Designing a minibinder for an archaeal thioredoxin

The target is a thioredoxin from Archaea, a member of a family of small proteins that reduce disulfide bonds. The site is a largely helical surface with a few neighboring loops, and the binder is a 72-residue minibinder. Every structure and outcome here is a model's prediction, with no experiment behind it.

Target sequence: MASPVDVDENRLDGFLGDNPVAVIDFWGVSCMPCKVMDPLIDQLAEEYSGRCAFGKFRVDGKWKLVGRRYNVMSVPTLLVYKDGKNVKRMTGYSPRSTIKTLRDTIEALV

Starting binder: NPPRTSSEALEFFPELFFDRYQELSRLSPKDRKRAKRRYRREFERKFKKYSSLLTEKQRSRLLKLKEIIFGQ

The predicted pose of the binder on its target:
Amino acid sequence: MASPVDVDENRLDGFLGDNPVAVIDFWGVSCMPCKVMDPLIDQLAEEYSGRCAFGKFRVDGKWKLVGRRYNVMSVPTLLVYKDGKNVKRMTGYSPRSTIKTLRDTIEALV
Amino acid sequence: NPPRTSSEALEFFPELFFDRYQELSRLSPKDRKRAKRRYRREFERKFKKYSSLLTEKQRSRLLKLKEIIFGQ
Repeated sequence: MASPVDVDENRLDGFLGDNPVAVIDFWGVSCMPCKVMDPLIDQLAEEYSGRCAFGKFRVDGKWKLVGRRYNVMSVPTLLVYKDGKNVKRMTGYSPRSTIKTLRDTIEALV
Repeated sequence: NPPRTSSEALEFFPELFFDRYQELSRLSPKDRKRAKRRYRREFERKFKKYSSLLTEKQRSRLLKLKEIIFGQ
């Protein structure tokens, strides 16, 4: 049912305010590891529907400087929020650990 | 190890894509084209074997990734 929601600098604060536990997936068009992660993020969004919201935040091209406001210097980057505060930062994609670490982080917050 | 559950199958294919993507990035354009054909066949064989563990939505996304990464 739930799918990740597109967010940007104007909608992020509202998204975080509406969702006590949230994951923001910072991505770019030319980022193949980001594309590889997409089905995994989609599955987690469905799995945690009602308990953890997922947003996708584009940070390439004209949005490049916007990502730096959140200290996102490379993609993919996952930021996990609790009550609007960033509580976990995961940079890059490691096939054997990224999703496990994200799931463990969410489980500790929900 | 072969996937036995839906969760394992869903994680198996992105790991395969990532590993093969990394290998492709280190090859010359000529060698990359040949390797893409080989990796596409590898994916198709494994997809045929394990896709029953996946939902239609998950299968559709993985097939799209195959075209993006291994397409010609």

The target offers a mostly nonpolar patch made of M32, P33, V36, P39, L40, Y93 and P95. Around it lie acidic D38 and D42, polar Q43, and basic K35, R96 and R103. The starting binder lays helices 1 and 3 across this surface, and each trial makes one edit to the best design so far.

Q: Trial 1 makes R61Y in the binder's helix 3. What happens?

A: The result is a better predicted binder, and R61Y is carried forward. The arginine rests on target P39 and forms a salt bridge with D42. The tyrosine lies against D38, P39 and D42, while binder K57 takes over the salt bridge. Elsewhere, binder S7 meets target Q43 and binder L65 leaves P39. The gain may come from covering more surface while D42 still has a charged partner.

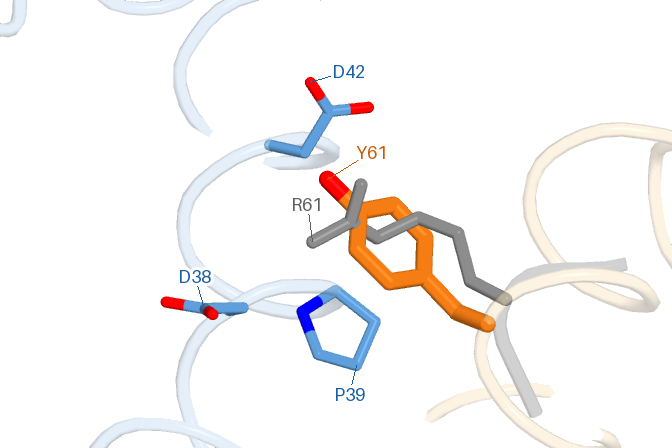
R61Y beside target D38, P39 and D42, with the old side chain in gray, the new one in orange and target residues in blue. Dashes in these pictures mark polar contacts in a single prediction; the text counts only contacts that most of the models share.

Q: How does F18Q, in helix 1, fare in trial 2?

A: It is predicted to be very harmful, so F18 stays. Both side chains touch target P33, Y93 and P95, which points to a difference in chemistry. Those rings probably suit an aromatic partner far better than a polar amide, which is costly to take out of water.

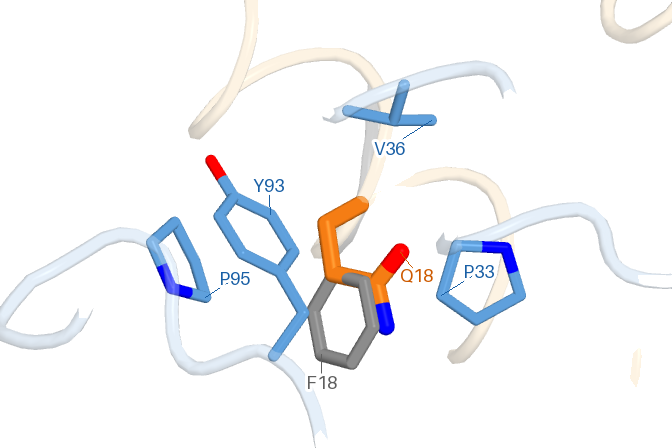
F18Q with target P33, V36, Y93 and P95.

Q: Trial 3 tries Y21L, a turn further along helix 1. What does it do?

A: It gives a poorer predicted binder and is dropped. Leucine keeps the tyrosine's contact with target M32, but methionine often sits well against aromatic rings, and a smaller, branched side chain may cover it less fully.

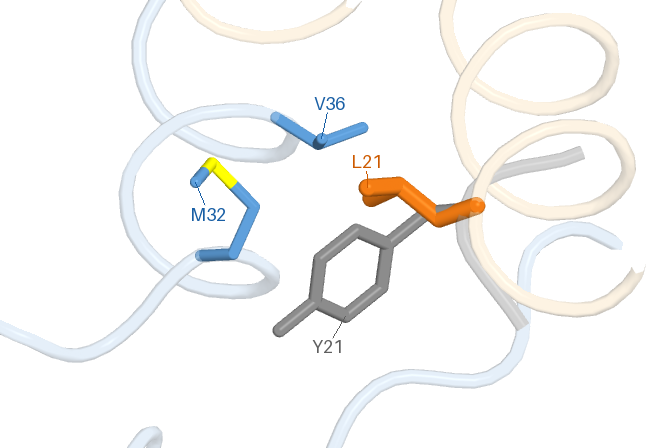
Y21L with target M32 and V36.

Q: What comes of I69V, in helix 3, in trial 4?

A: This edit is predicted to be harmful, and I69 is retained. Valine still reaches target M32, as isoleucine does, but with one carbon fewer it presumably fits more loosely.

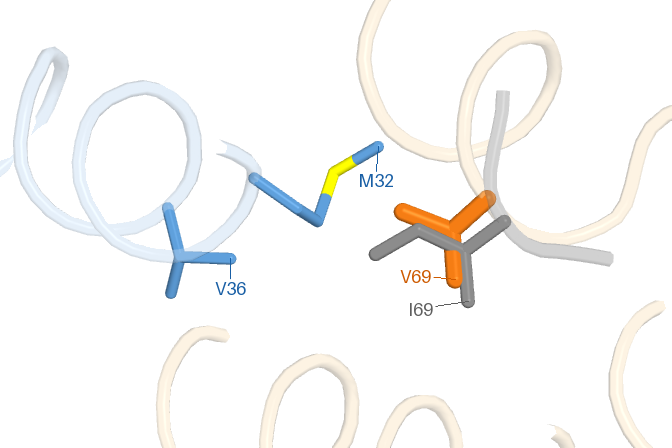
I69V with target M32 and V36.

Q: Trial 5 puts K57H into helix 3. How does the design respond?

A: It becomes a poorer predicted binder, so K57 stays. The lysine makes a salt bridge with target D42 and a hydrogen bond to S3, whereas histidine manages only a hydrogen bond to D42. Binder S7 also loses target Q43, and binder Y61 loses D42. Shorter and mostly uncharged, histidine is probably a weaker partner for the aspartate.

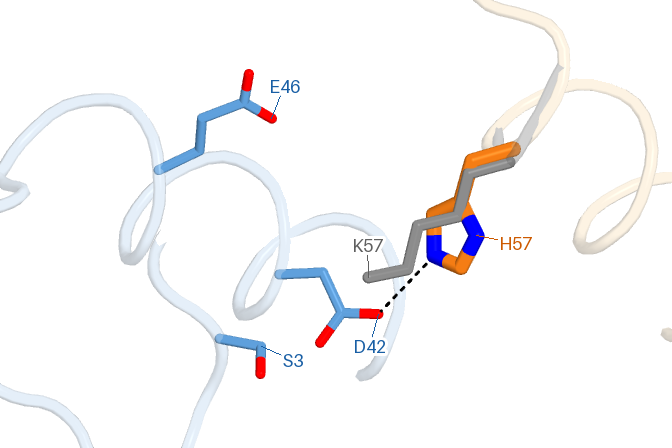
K57H with target S3, D42 and E46.

Q: What about L10F, in helix 1, in trial 6?

A: The design is a far poorer predicted binder, and the edit is discarded. Leucine nestles against target P39, L40 and Q43. The phenylalanine variant cannot be placed reliably, so there are no new contacts to explain the result.

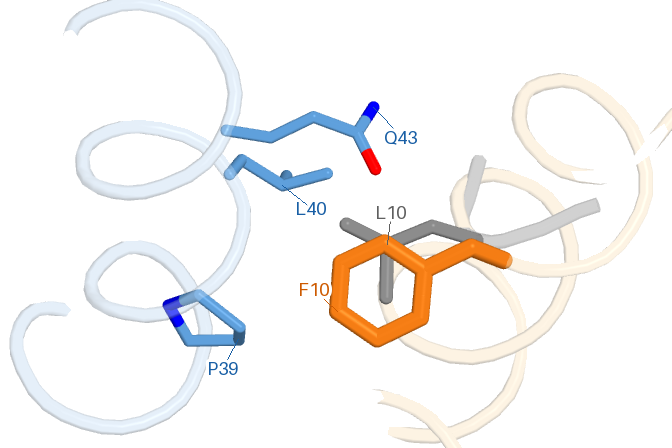
L10F with target P39, L40 and Q43.

Q: Trial 7 makes Y21W in helix 1. What is the effect?

A: It is predicted to be helpful, and Y21W joins R61Y in the best design so far. Tyrosine touches target M32, while tryptophan spans both M32 and P33. Taken with Y21L, this suggests that the position rewards a broad aromatic face: leucine trails tyrosine, and tyrosine trails tryptophan.

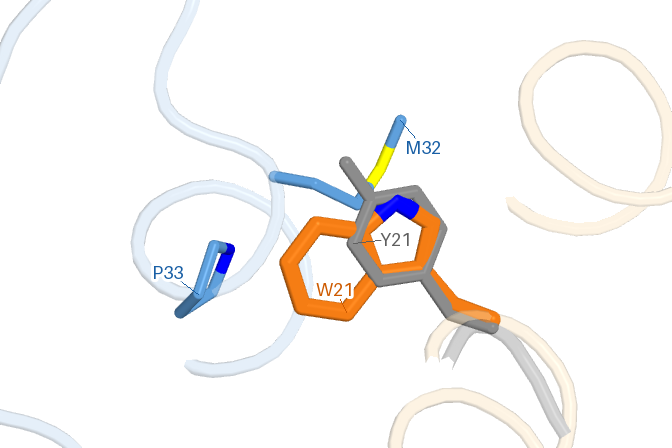
Y21W with target M32 and P33.

Q: Trial 8 repeats F18Q, now with W21 nearby. How does it go?

A: Again the edit is predicted to be very harmful, and it is left behind. Phenylalanine sits against target P33, Y93 and P95, but this time the glutamine variant has no trustworthy modelled arrangement. The larger ring at 21 apparently cannot make up for losing F18.

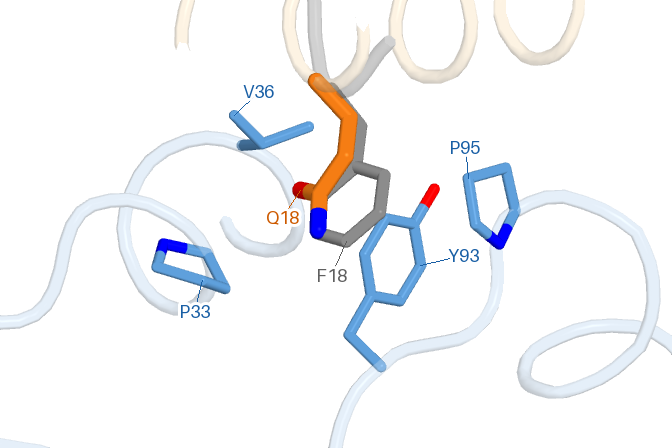
F18Q in the W21 design, with target P33, V36, Y93 and P95.

Q: And L10F on the W21 design, in trial 9?

A: It too yields a far poorer predicted binder, so L10 remains. The phenylalanine keeps the leucine's contacts with target P39 and Q43 but loses L40, which binder E11 now touches. In helix 3, K57 no longer lies against target D42, and Y61 leaves D38 and hydrogen-bonds to D42. These shifts suggest that the ring is too bulky and disturbs how both helices sit.

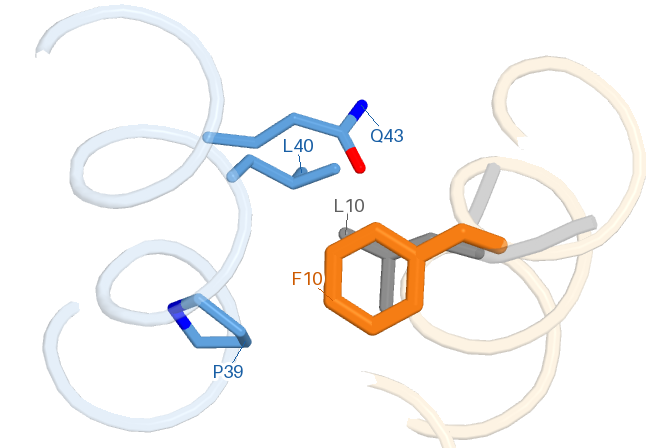
L10F in the W21 design, with target P39, L40 and Q43.

Q: Trial 10 introduces E11P in helix 1. What follows?

A: The edit is predicted to be harmless, but it brings no gain and is not kept. The glutamate's salt bridge with target R103 disappears, and proline only grazes L40. A new backbone hydrogen bond between binder S6 and target Q43, along with binder L65 settling on P39, may offset the loss.

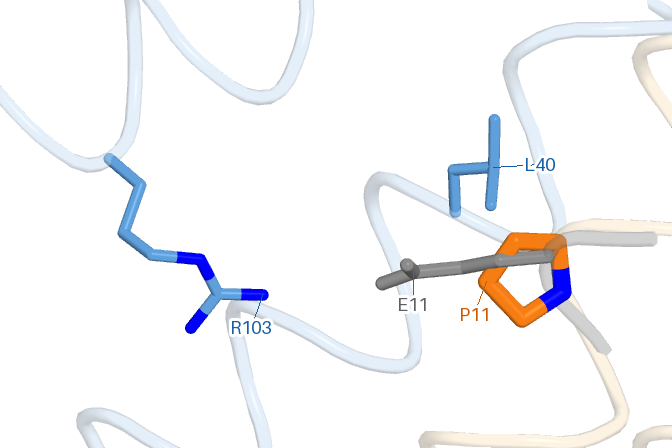
E11P with target L40 and R103.

Q: What does E15N, also in helix 1, do in trial 11?

A: It makes a poorer predicted binder and is set aside. Glutamate lies along target P95 and R96 and pairs with the arginine's charge. Asparagine stays on P95 and hydrogen-bonds to its backbone, but loses R96. Binder E11, F17 and K57 also give up contacts with target R103, V36 and D42, respectively. The new hydrogen bond seems too little to repay these losses.

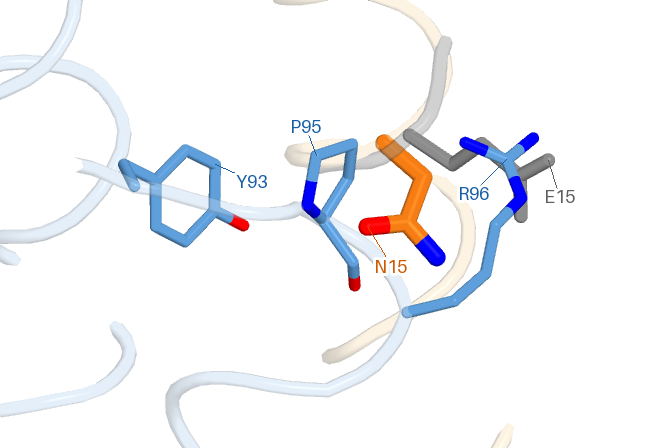
E15N with target Y93, P95 and R96.

Q: Trial 12 changes the neighboring residue with P14A. How does it turn out?

A: This is a better predicted binder, and P14A is carried forward. Alanine touches target L40, just as proline does. Binder S6 and Y61 gain hydrogen bonds to target Q43 and D38, binder E11 moves from R103 to I99, and K57 and Y61 ease away from D42, though the K57 salt bridge survives. Alanine suits a helix better than proline and may let helix 1 settle more comfortably, but the contacts alone do not single out a cause.

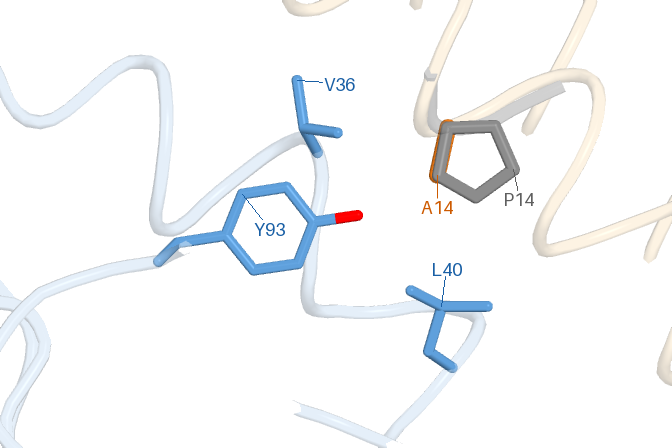
P14A with target V36, L40 and Y93.

Q: What is the outcome of S7R, early in helix 1, in trial 13?

A: Predicted binding is about the same, so S7 stays. Serine hydrogen-bonds to target Q43, whereas arginine lies against R103, bringing like charges together. Binder S6 loses target Q43, and binder E11 loses I99. The added contact may balance these costs, or this edge of the interface may simply be forgiving.

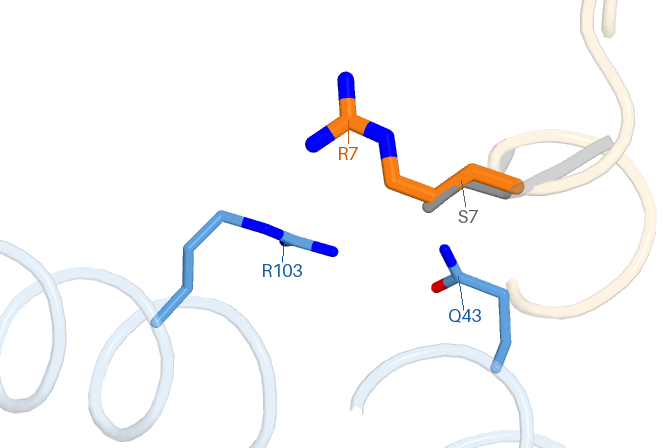
S7R with target Q43 and R103.

Q: Trial 14 makes L63R in helix 3. What happens to the design?

A: The edit is predicted to be neutral and is not adopted. Neither side chain makes lasting contact with the target, which probably explains why such a large chemical change matters so little.

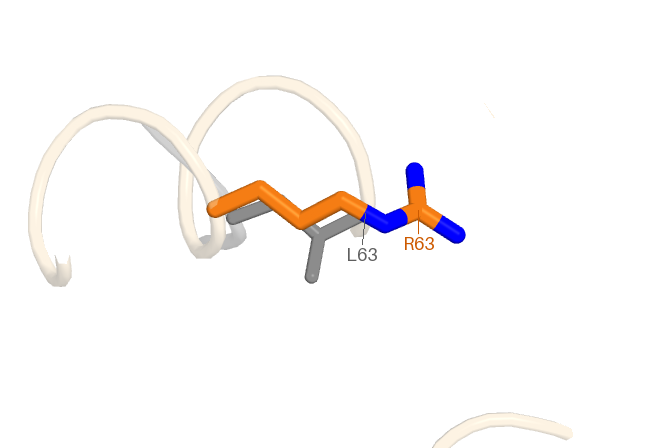
L63R, with no target residue near enough to draw.

Q: How does L10A, in helix 1, fare in trial 15?

A: It is predicted to be harmful, and L10 is kept. Leucine here rests on target P39 and Q43, while alanine only brushes L40 and Q43. Binder K57, Q58 and Y61 pick up contacts with target S3, Q43 and D42, but F17 loses V36 and Y61 loses its hydrogen bond to D38. Alanine appears too small for a space where phenylalanine appears too large.

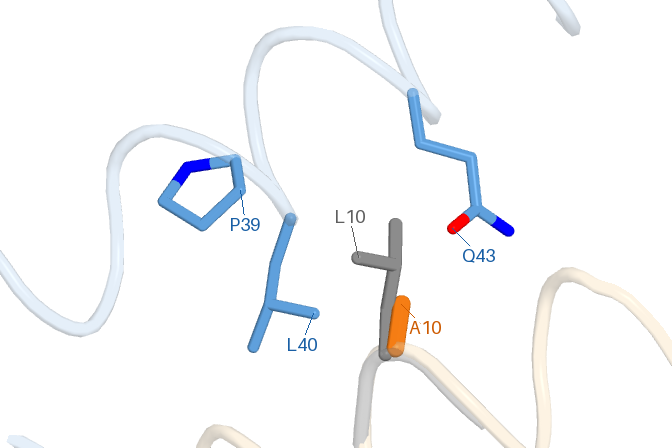
L10A with target P39, L40 and Q43.

Q: Trial 16 tries Y61K in helix 3. What does it change?

A: Predicted binding is essentially unchanged, and Y61 stays. Lysine keeps the contact with target P39 and trades the tyrosine's hold on D38 for a salt bridge with D42. Binder L65 regains P39, while binder S6 loses its hydrogen bond to Q43. The trade seems roughly even, so a ring is probably not essential here, although tyrosine outdoes arginine in the starting design.

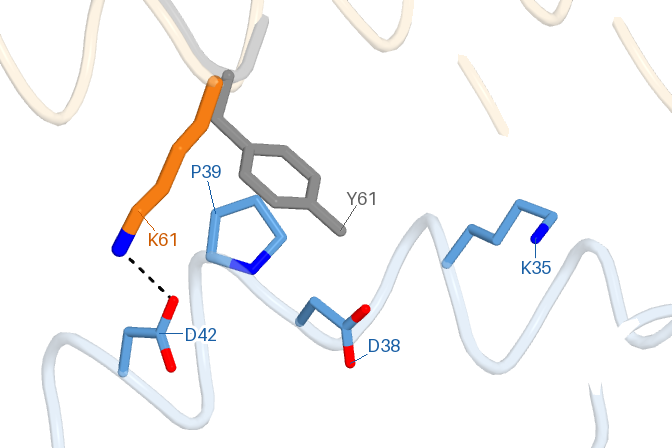
Y61K with target K35, D38, P39 and D42.

The best design overall comes from trial 12 and carries R61Y, Y21W and P14A. It is a far better predicted binder than the start, and its interface is modelled with confidence.

Final binder: NPPRTSSEALEFFAELFFDRWQELSRLSPKDRKRAKRRYRREFERKFKKYSSLLTEKQRSYLLKLKEIIFGQ

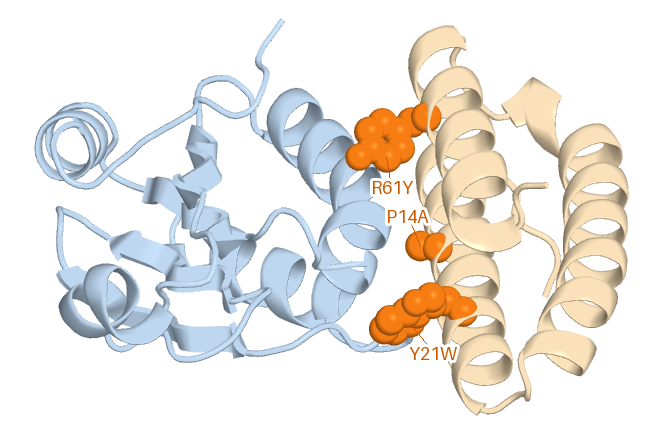
The final complex, with the target in pale blue, the binder in pale orange and the side chains changed by P14A, Y21W and R61Y as orange spheres.

Against this thioredoxin, the predictions favor well-fitted nonpolar side chains over the central patch. On the binder, that means phenylalanine at 18 for target P33, Y93 and P95, tryptophan at 21 for M32 and P33, and isoleucine at 69 for M32. Position 10 does best with a medium-sized leucine against target P39 and Q43, and position 14 with alanine rather than proline against L40.

Around the rim, they favor complementary charges, with binder E15 facing target R96 and binder K57 facing D42, plus tyrosine or lysine at 61 beside the target's P39 and nearby aspartates. Binder positions 7, 11 and 63 tolerate the edits tried without benefiting. The changes predicted to be worth avoiding are a polar amide at 18, a bulky ring or a tiny side chain at 10, smaller side chains at 21 and 69, and the loss of charge at 15 or 57.